User: The target is an Eggerthellaceae oxidoreductase: MDMTKAFLINYDDCFGCHACEVACQMLHDLPVGQYGIKVECVGPWEYGTKKWQYDFVPVYTAQCTQCPERTSAGLLPSCVQHCEAQCLRYGDVDDLAAELDGQQKLILQVPPKPCSGAIA

The starting nanobody, numbered sequentially: QVQLVESGGGLVQAGGSLRLSCAVSGRTSSVAQMGWFRQAPGKEREFVAGITWRAGRTYVADSAKGRFTISRDNAKNSVYLQMDSLKPEDTALYYCAATPYYYNLEKLRPGLMAYWGQGTQVTVSS

The two are predicted to dock like this:
Amino acid sequence: MDMTKAFLINYDDCFGCHACEVACQMLHDLPVGQYGIKVECVGPWEYGTKKWQYDFVPVYTAQCTQCPERTSAGLLPSCVQHCEAQCLRYGDVDDLAAELDGQQKLILQVPPKPCSGAIA
Amino acid sequence: QVQLVESGGGLVQAGGSLRLSCAVSGRTSSVAQMGWFRQAPGKEREFVAGITWRAGRTYVADSAKGRFTISRDNAKNSVYLQMDSLKPEDTALYYCAATPYYYNLEKLRPGLMAYWGQGTQVTVSS
């Protein structure tokens, strides 16, 4: 039985280098301004005495294909392979969900499906 | 970095049992999967068993299926290989290995692993 694949994003570790965006763009020949994965800056703002919200958060879009040529050959998706901070993981959703502990800044995302016919 | 130290190897008679241990230290939160590999003299290192660190899902290679069991103890940051019904052909240097990524456990191979232990010798006499 095929298991749903997902990404686990540890944004505790992301420092906003954008290598994941470029790796995806180069592999999939995406034009400038289009992204399979996009790093968003959430913040900065102060919310308490010496308490700040300031994180770089990678988020997958409908343009993410999950790199089927690479993953069918047992290789990592390009964004995962090129993340120097190792903040991205890809695998079965159940395996990744077991890492969710409420202590770390983690996002589990099943990449959205492209909207069929929405652009046509 | 992640450091791995194997123990529990030794000499055992055919049909006997051994339990190998692998202590994991360092940045253990970065480990996604672990595996046991073995290398007999003159042969390539081969996959024996693998485990997803957090979920505990396992796979054992066909050559060892039904005889070997891989398990983990999260409190001790350790992985174990229980080897039963040992045969002389199980004689090899056994390695513990770890990777920060999720692969198909059935297709783990040495080139996918990022961290290696030094190995522990298992010798099965007839």

Model: All structures and binding outcomes here are predictions, with no measurements behind them.

User: I only have budget for variants predicted to improve binding. Does aspartate in place of both Tyr102 and Asn104 qualify?

Model: It qualifies; predicted binding goes up. In CDR3, Tyr102 lies against target Arg89, Asp95, Leu96 and Glu99, whereas Asp102 forms a salt bridge with Arg89. Asp104 adds one to target Lys5, despite nearby Asp92's like charge. Binder Tyr101 gains a hydrogen bond to Gln86, while Ser30 and Pro100 lose backbone bonds to Arg89. Charge pairing probably outweighs the losses, and this becomes the template.

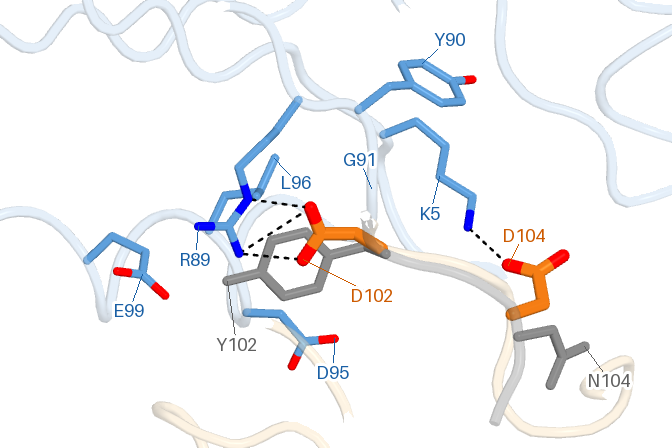
Aspartates at 102 and 104 near target Arg89 and Lys5, with old side chains gray, new ones orange and target residues blue. Only one of the repeated predictions is pictured each time, with dashes for its possible hydrogen bonds; the text goes by what most predictions agree on, which may be fewer bonds.

User: Are alanine in place of Pro100 and serine in place of Tyr103 expected to enhance or reduce affinity?

Model: Expected to reduce it greatly. Pro100 only grazes target Arg89, but Tyr103 rests on Leu76. The variant has no reliable pose, so lost hydrophobic packing and a looser CDR3 are only possible explanations.

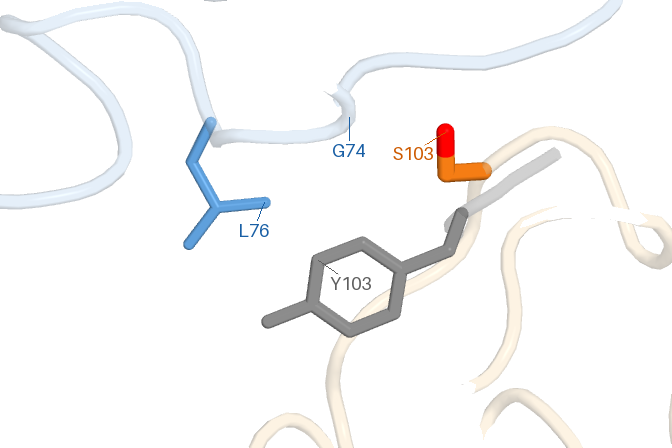
Serine at 103, overlaid on the template's pose, near target Gly74 and Leu76.

User: Is predicted binding gained or reduced with lysine in place of Arg57 and alanine in place of Asp104?

Model: Sharply reduced. In CDR2, Lys57 keeps arginine's salt bridges to target Asp92 and Asp95. Ala104 gives up the Lys5 bridge, and binder Tyr101 loses its bond to Gln86. Those losses may matter, though lysine could also be a poorer partner for the two acids.

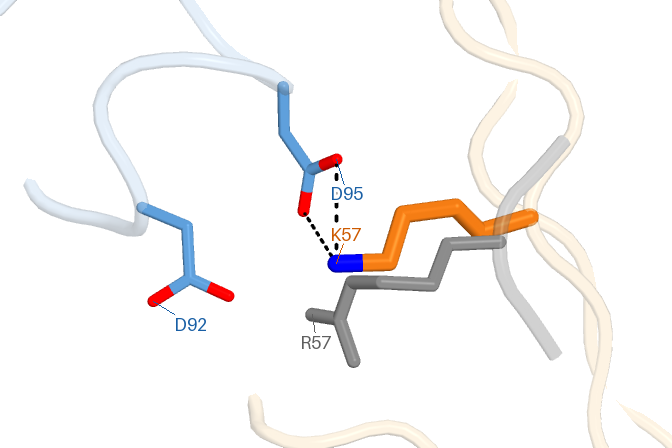
Lysine at 57 beside target Asp92 and Asp95.

User: With aspartate in place of both Tyr101 and Tyr103, does the modelled variant bind more tightly than the template?

Model: No, far less tightly. Both rings cover target Leu76, and Tyr101 also meets Val80. No trustworthy pose emerges, but small charged groups are plausibly a poor match for this hydrophobic patch.

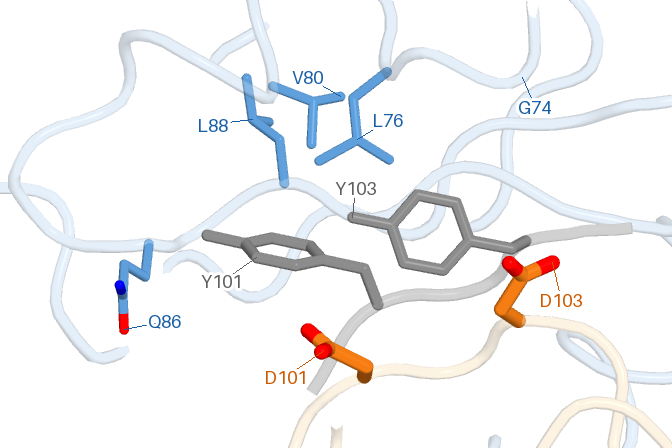
Aspartates at 101 and 103 near target Leu76, Val80 and Gln86.

User: With asparagine in place of Arg57 and valine in place of Pro100, would the binder be predicted to hold on more firmly?

Model: No, much less firmly, and its placement is uncertain. Asparagine lacks the charge and reach with which Arg57 engages target Asp92 and Asp95. Replacing the proline beside Arg89 may also reshape CDR3.

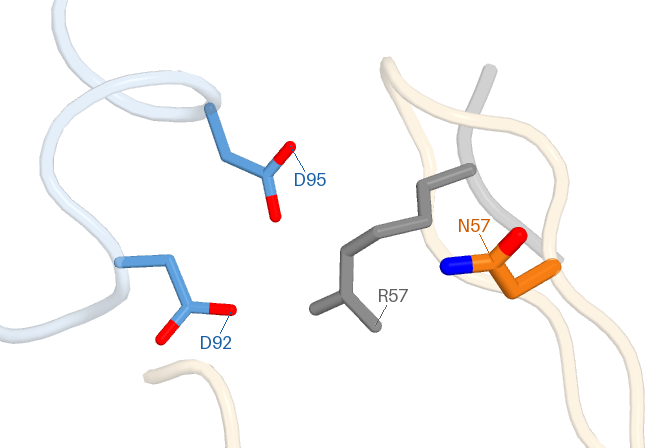
Asparagine at 57 near target Asp92 and Asp95.

User: Would tryptophan in place of both Arg57 and Tyr101 leave predicted binding any different?

Model: Yes, far weaker, with no dependable pose. Trp57 cannot form salt bridges with the target's aspartates, and Trp101 may fit poorly where tyrosine meets Leu76, Val80 and Gln86. Either could be responsible.

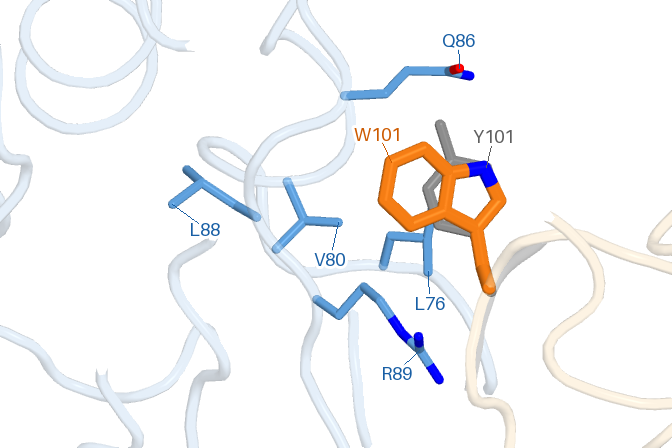
Tryptophan at 101, overlaid on the template's pose, near target Leu76, Val80 and Gln86.

User: Do lysine in place of Arg54 and leucine in place of Asp102 qualify for my budget?

Model: They don't; predicted binding drops steeply. In the template, CDR2's Arg54 lies against target Ala98 and pairs with Glu99, while Asp102 pairs with Arg89. Lysine keeps its charge, but leucine offers Arg89 no polar partner. That explanation is tentative, since the pose is unresolved.

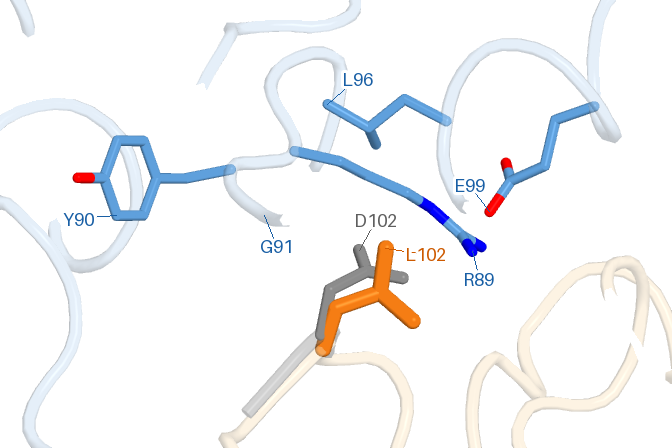
Leucine at 102 near target Arg89, Leu96 and Glu99.

User: Are lysine in place of Arg54 and serine in place of Gly111 expected to enhance or reduce affinity?

Model: Expected to do neither, so the template stays. Lys54 still lies against target Ala98 and Glu99, without the salt bridge, and CDR3 position 111 makes no lasting contact either way. This tolerance suggests that Leu102 is the main problem in the previous variant.

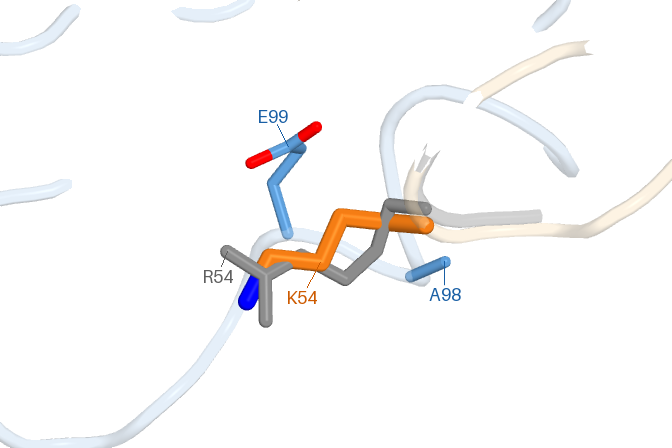
Lysine at 54 beside target Ala98 and Glu99.

User: Is modelled binding gained or reduced with phenylalanine in place of Tyr101 and tyrosine in place of Leu112?

Model: Reduced. Phe101 still covers target Leu76 and Val80 but has no hydroxyl to bond with Gln86. Tyr112 merely brushes Gly74, where leucine has no steady contact. The missing hydroxyl is a plausible cause.

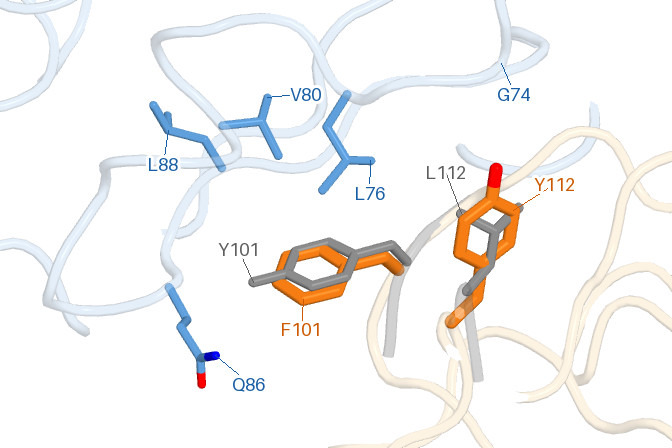
Phenylalanine at 101 and tyrosine at 112 near target Gly74, Leu76, Val80 and Gln86.

User: With phenylalanine in place of Tyr101 and serine in place of Asp104, is the variant predicted to bind more tightly?

Model: No, less tightly. The ring again keeps its packing and loses the bond to target Gln86, while Ser104 forfeits the Lys5 bridge. Both Phe101 variants fall behind, which points toward tyrosine, although neither isolates that mutation.

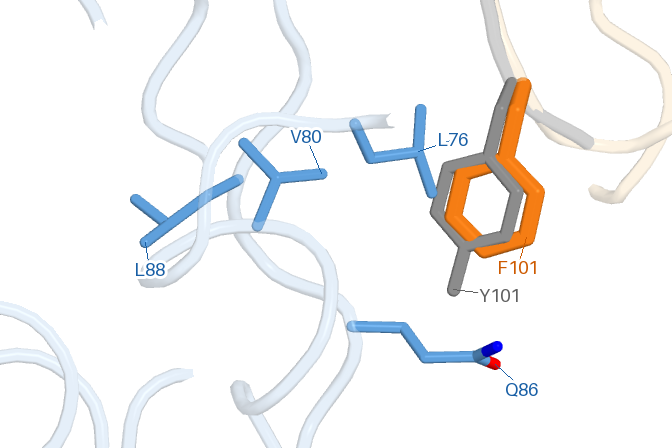
Phenylalanine at 101 near target Leu76, Val80 and Gln86.

User: With valine in place of Pro100 and lysine in place of Tyr103, would the predicted hold be firmer?

Model: No, far weaker, and no convincing pose is found. Lysine puts a charge where a ring covers target Leu76. Every replacement of Pro100 or Tyr103 fares badly, but always alongside another mutation, so their separate importance is uncertain.

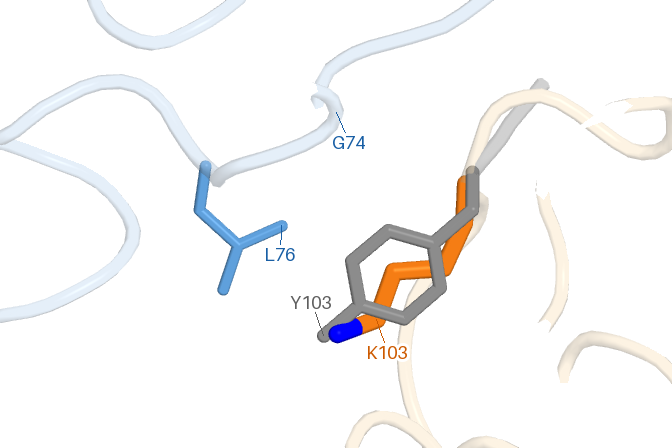
Lysine at 103, overlaid on the template's pose, near target Gly74 and Leu76.

User: Would leucine in place of Ala32 and tyrosine in place of Lys107 change predicted binding?

Model: Yes, it is much weaker. CDR1's Ala32 only skims target Arg89, as CDR3's Lys107 does Ser72. Such light contacts don't explain the drop, and the variant cannot be placed reliably.

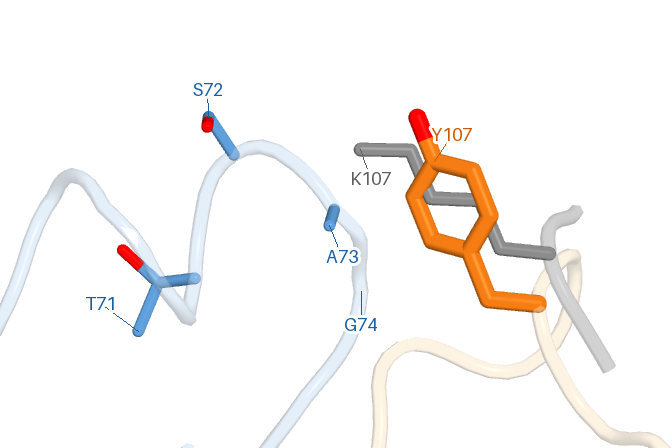
Tyrosine at 107 near target Thr71, Ser72, Ala73 and Gly74.

User: Do arginine in place of Thr52 and serine in place of Thr99 earn a share of my budget?

Model: They do; predicted binding rises. In CDR2, Thr52 simply touches target Asp95. Arg52 keeps that contact and forms salt bridges with Asp92 and Asp95, while binder position 99 stays out of steady contact. Extra positive charge at this acidic patch is the likelier cause. Both mutations join the template.

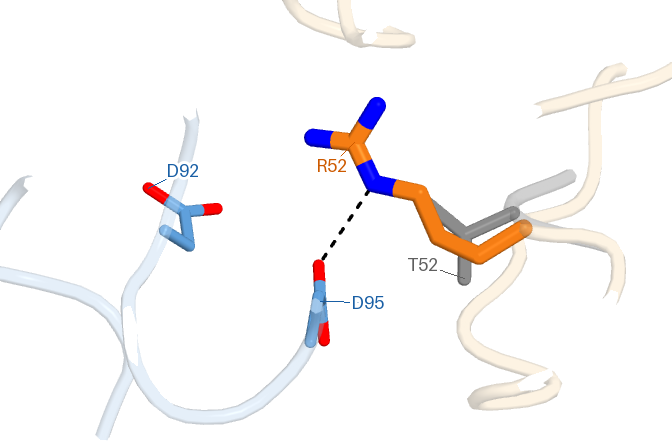
Arginine at 52 beside target Asp92 and Asp95.

User: Are lysine in place of Arg27 and tyrosine in place of Asp102 expected to enhance or reduce affinity?

Model: Expected to enhance it. In CDR1, Lys27 pairs with target Asp13, where arginine has no stable partner. Tyr102 trades the Arg89 salt bridge for packing against Arg89, Asp95, Leu96 and Glu99, with hydrogen bonds to Glu99 and the Asp95 backbone.

Binder Ser29 and Ser30 gain backbone bonds to Arg89, and Ala32 settles against it, though the Arg52 bridge to Asp92 and the Asp104 bridge to Lys5 disappear. Tyrosine's return suggests that Asp102 need not be what helps in the first variant. This becomes the template.

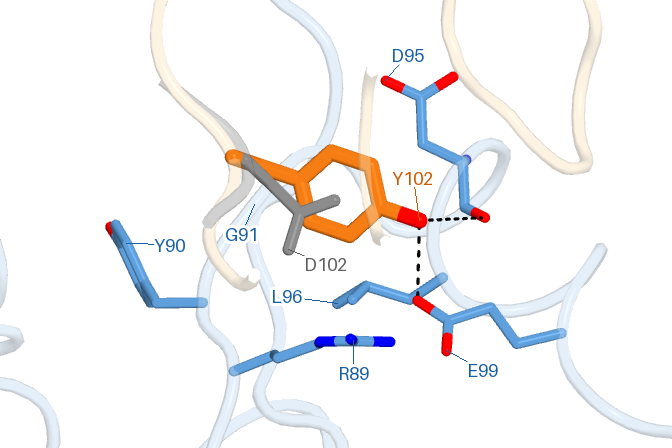
Tyrosine at 102 among target Arg89, Asp95, Leu96 and Glu99.

User: Is predicted binding gained or reduced with tyrosine in place of Ala32 and histidine in place of Arg52?

Model: Reduced. Tyr32 reaches target Glu99 as well as Arg89, while His52 exchanges the Asp95 salt bridge for a hydrogen bond. Binder Asp104 regains Lys5 and Lys107 bonds to Ser72's backbone, but Lys27 loses Asp13, and Ser29 and Ser30 lose their bonds to Arg89. The larger ring may displace CDR1, and the lost charge may add to the cost.

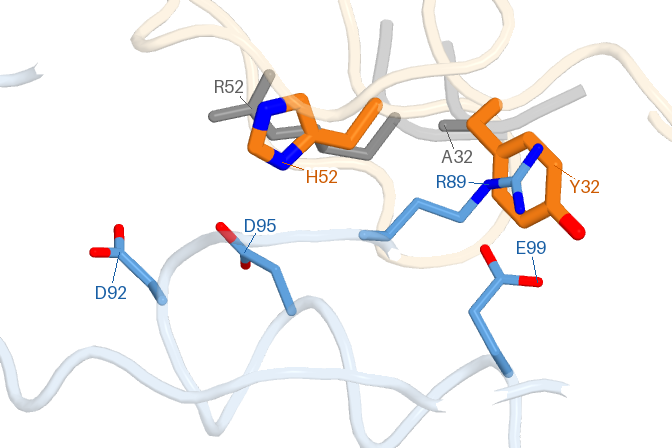
Histidine at 52 and tyrosine at 32 near target Arg89, Asp92, Asp95 and Glu99.

User: Which design is best overall, and what does this target want?

Model: The best carries Lys27, Arg52, Ser99 and Asp104. It is predicted to bind far better than the start, with a confidently modelled interface: QVQLVESGGGLVQAGGSLRLSCAVSGKTSSVAQMGWFRQAPGKEREFVAGIRWRAGRTYVADSAKGRFTISRDNAKNSVYLQMDSLKPEDTALYYCAASPYYYDLEKLRPGLMAYWGQGTQVTVSS

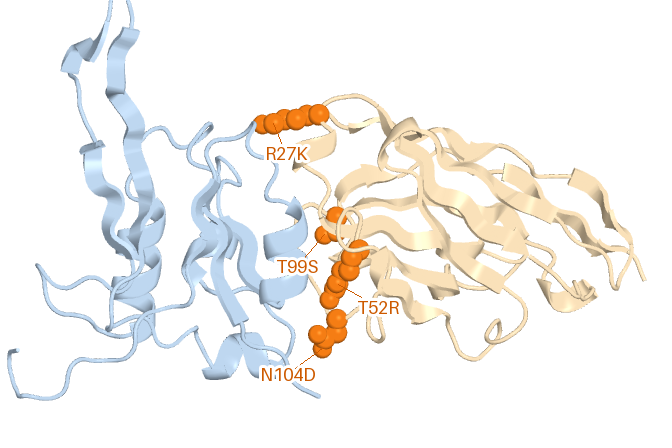
The final complex, target pale blue and binder pale orange, with side chains that differ from the start as orange spheres.

The predictions favor arginines at binder positions 52 and 57 facing the target's Asp92 and Asp95 patch, and lysine at 27 near Asp13. Position 54 accepts arginine or lysine against Ala98 and Glu99. Tyrosines at 101 and 103 suit the hydrophobic surface around Leu76, and tyrosine at 102 offers both packing and hydrogen bonds between Arg89 and Glu99.

Target Arg89 also bonds with binder Ser29, Ser30 and Pro100 through backbone hydrogen bonds, so keeping that proline and a small residue at 32 looks prudent. Asp104 is retained, though its Lys5 bridge is absent from the best design. With the caution that mutations come in pairs, the predictions disfavor uncharged residues at 57, small or charged replacements for Tyr101 and Tyr103, leucine at 102 and bulk at 32.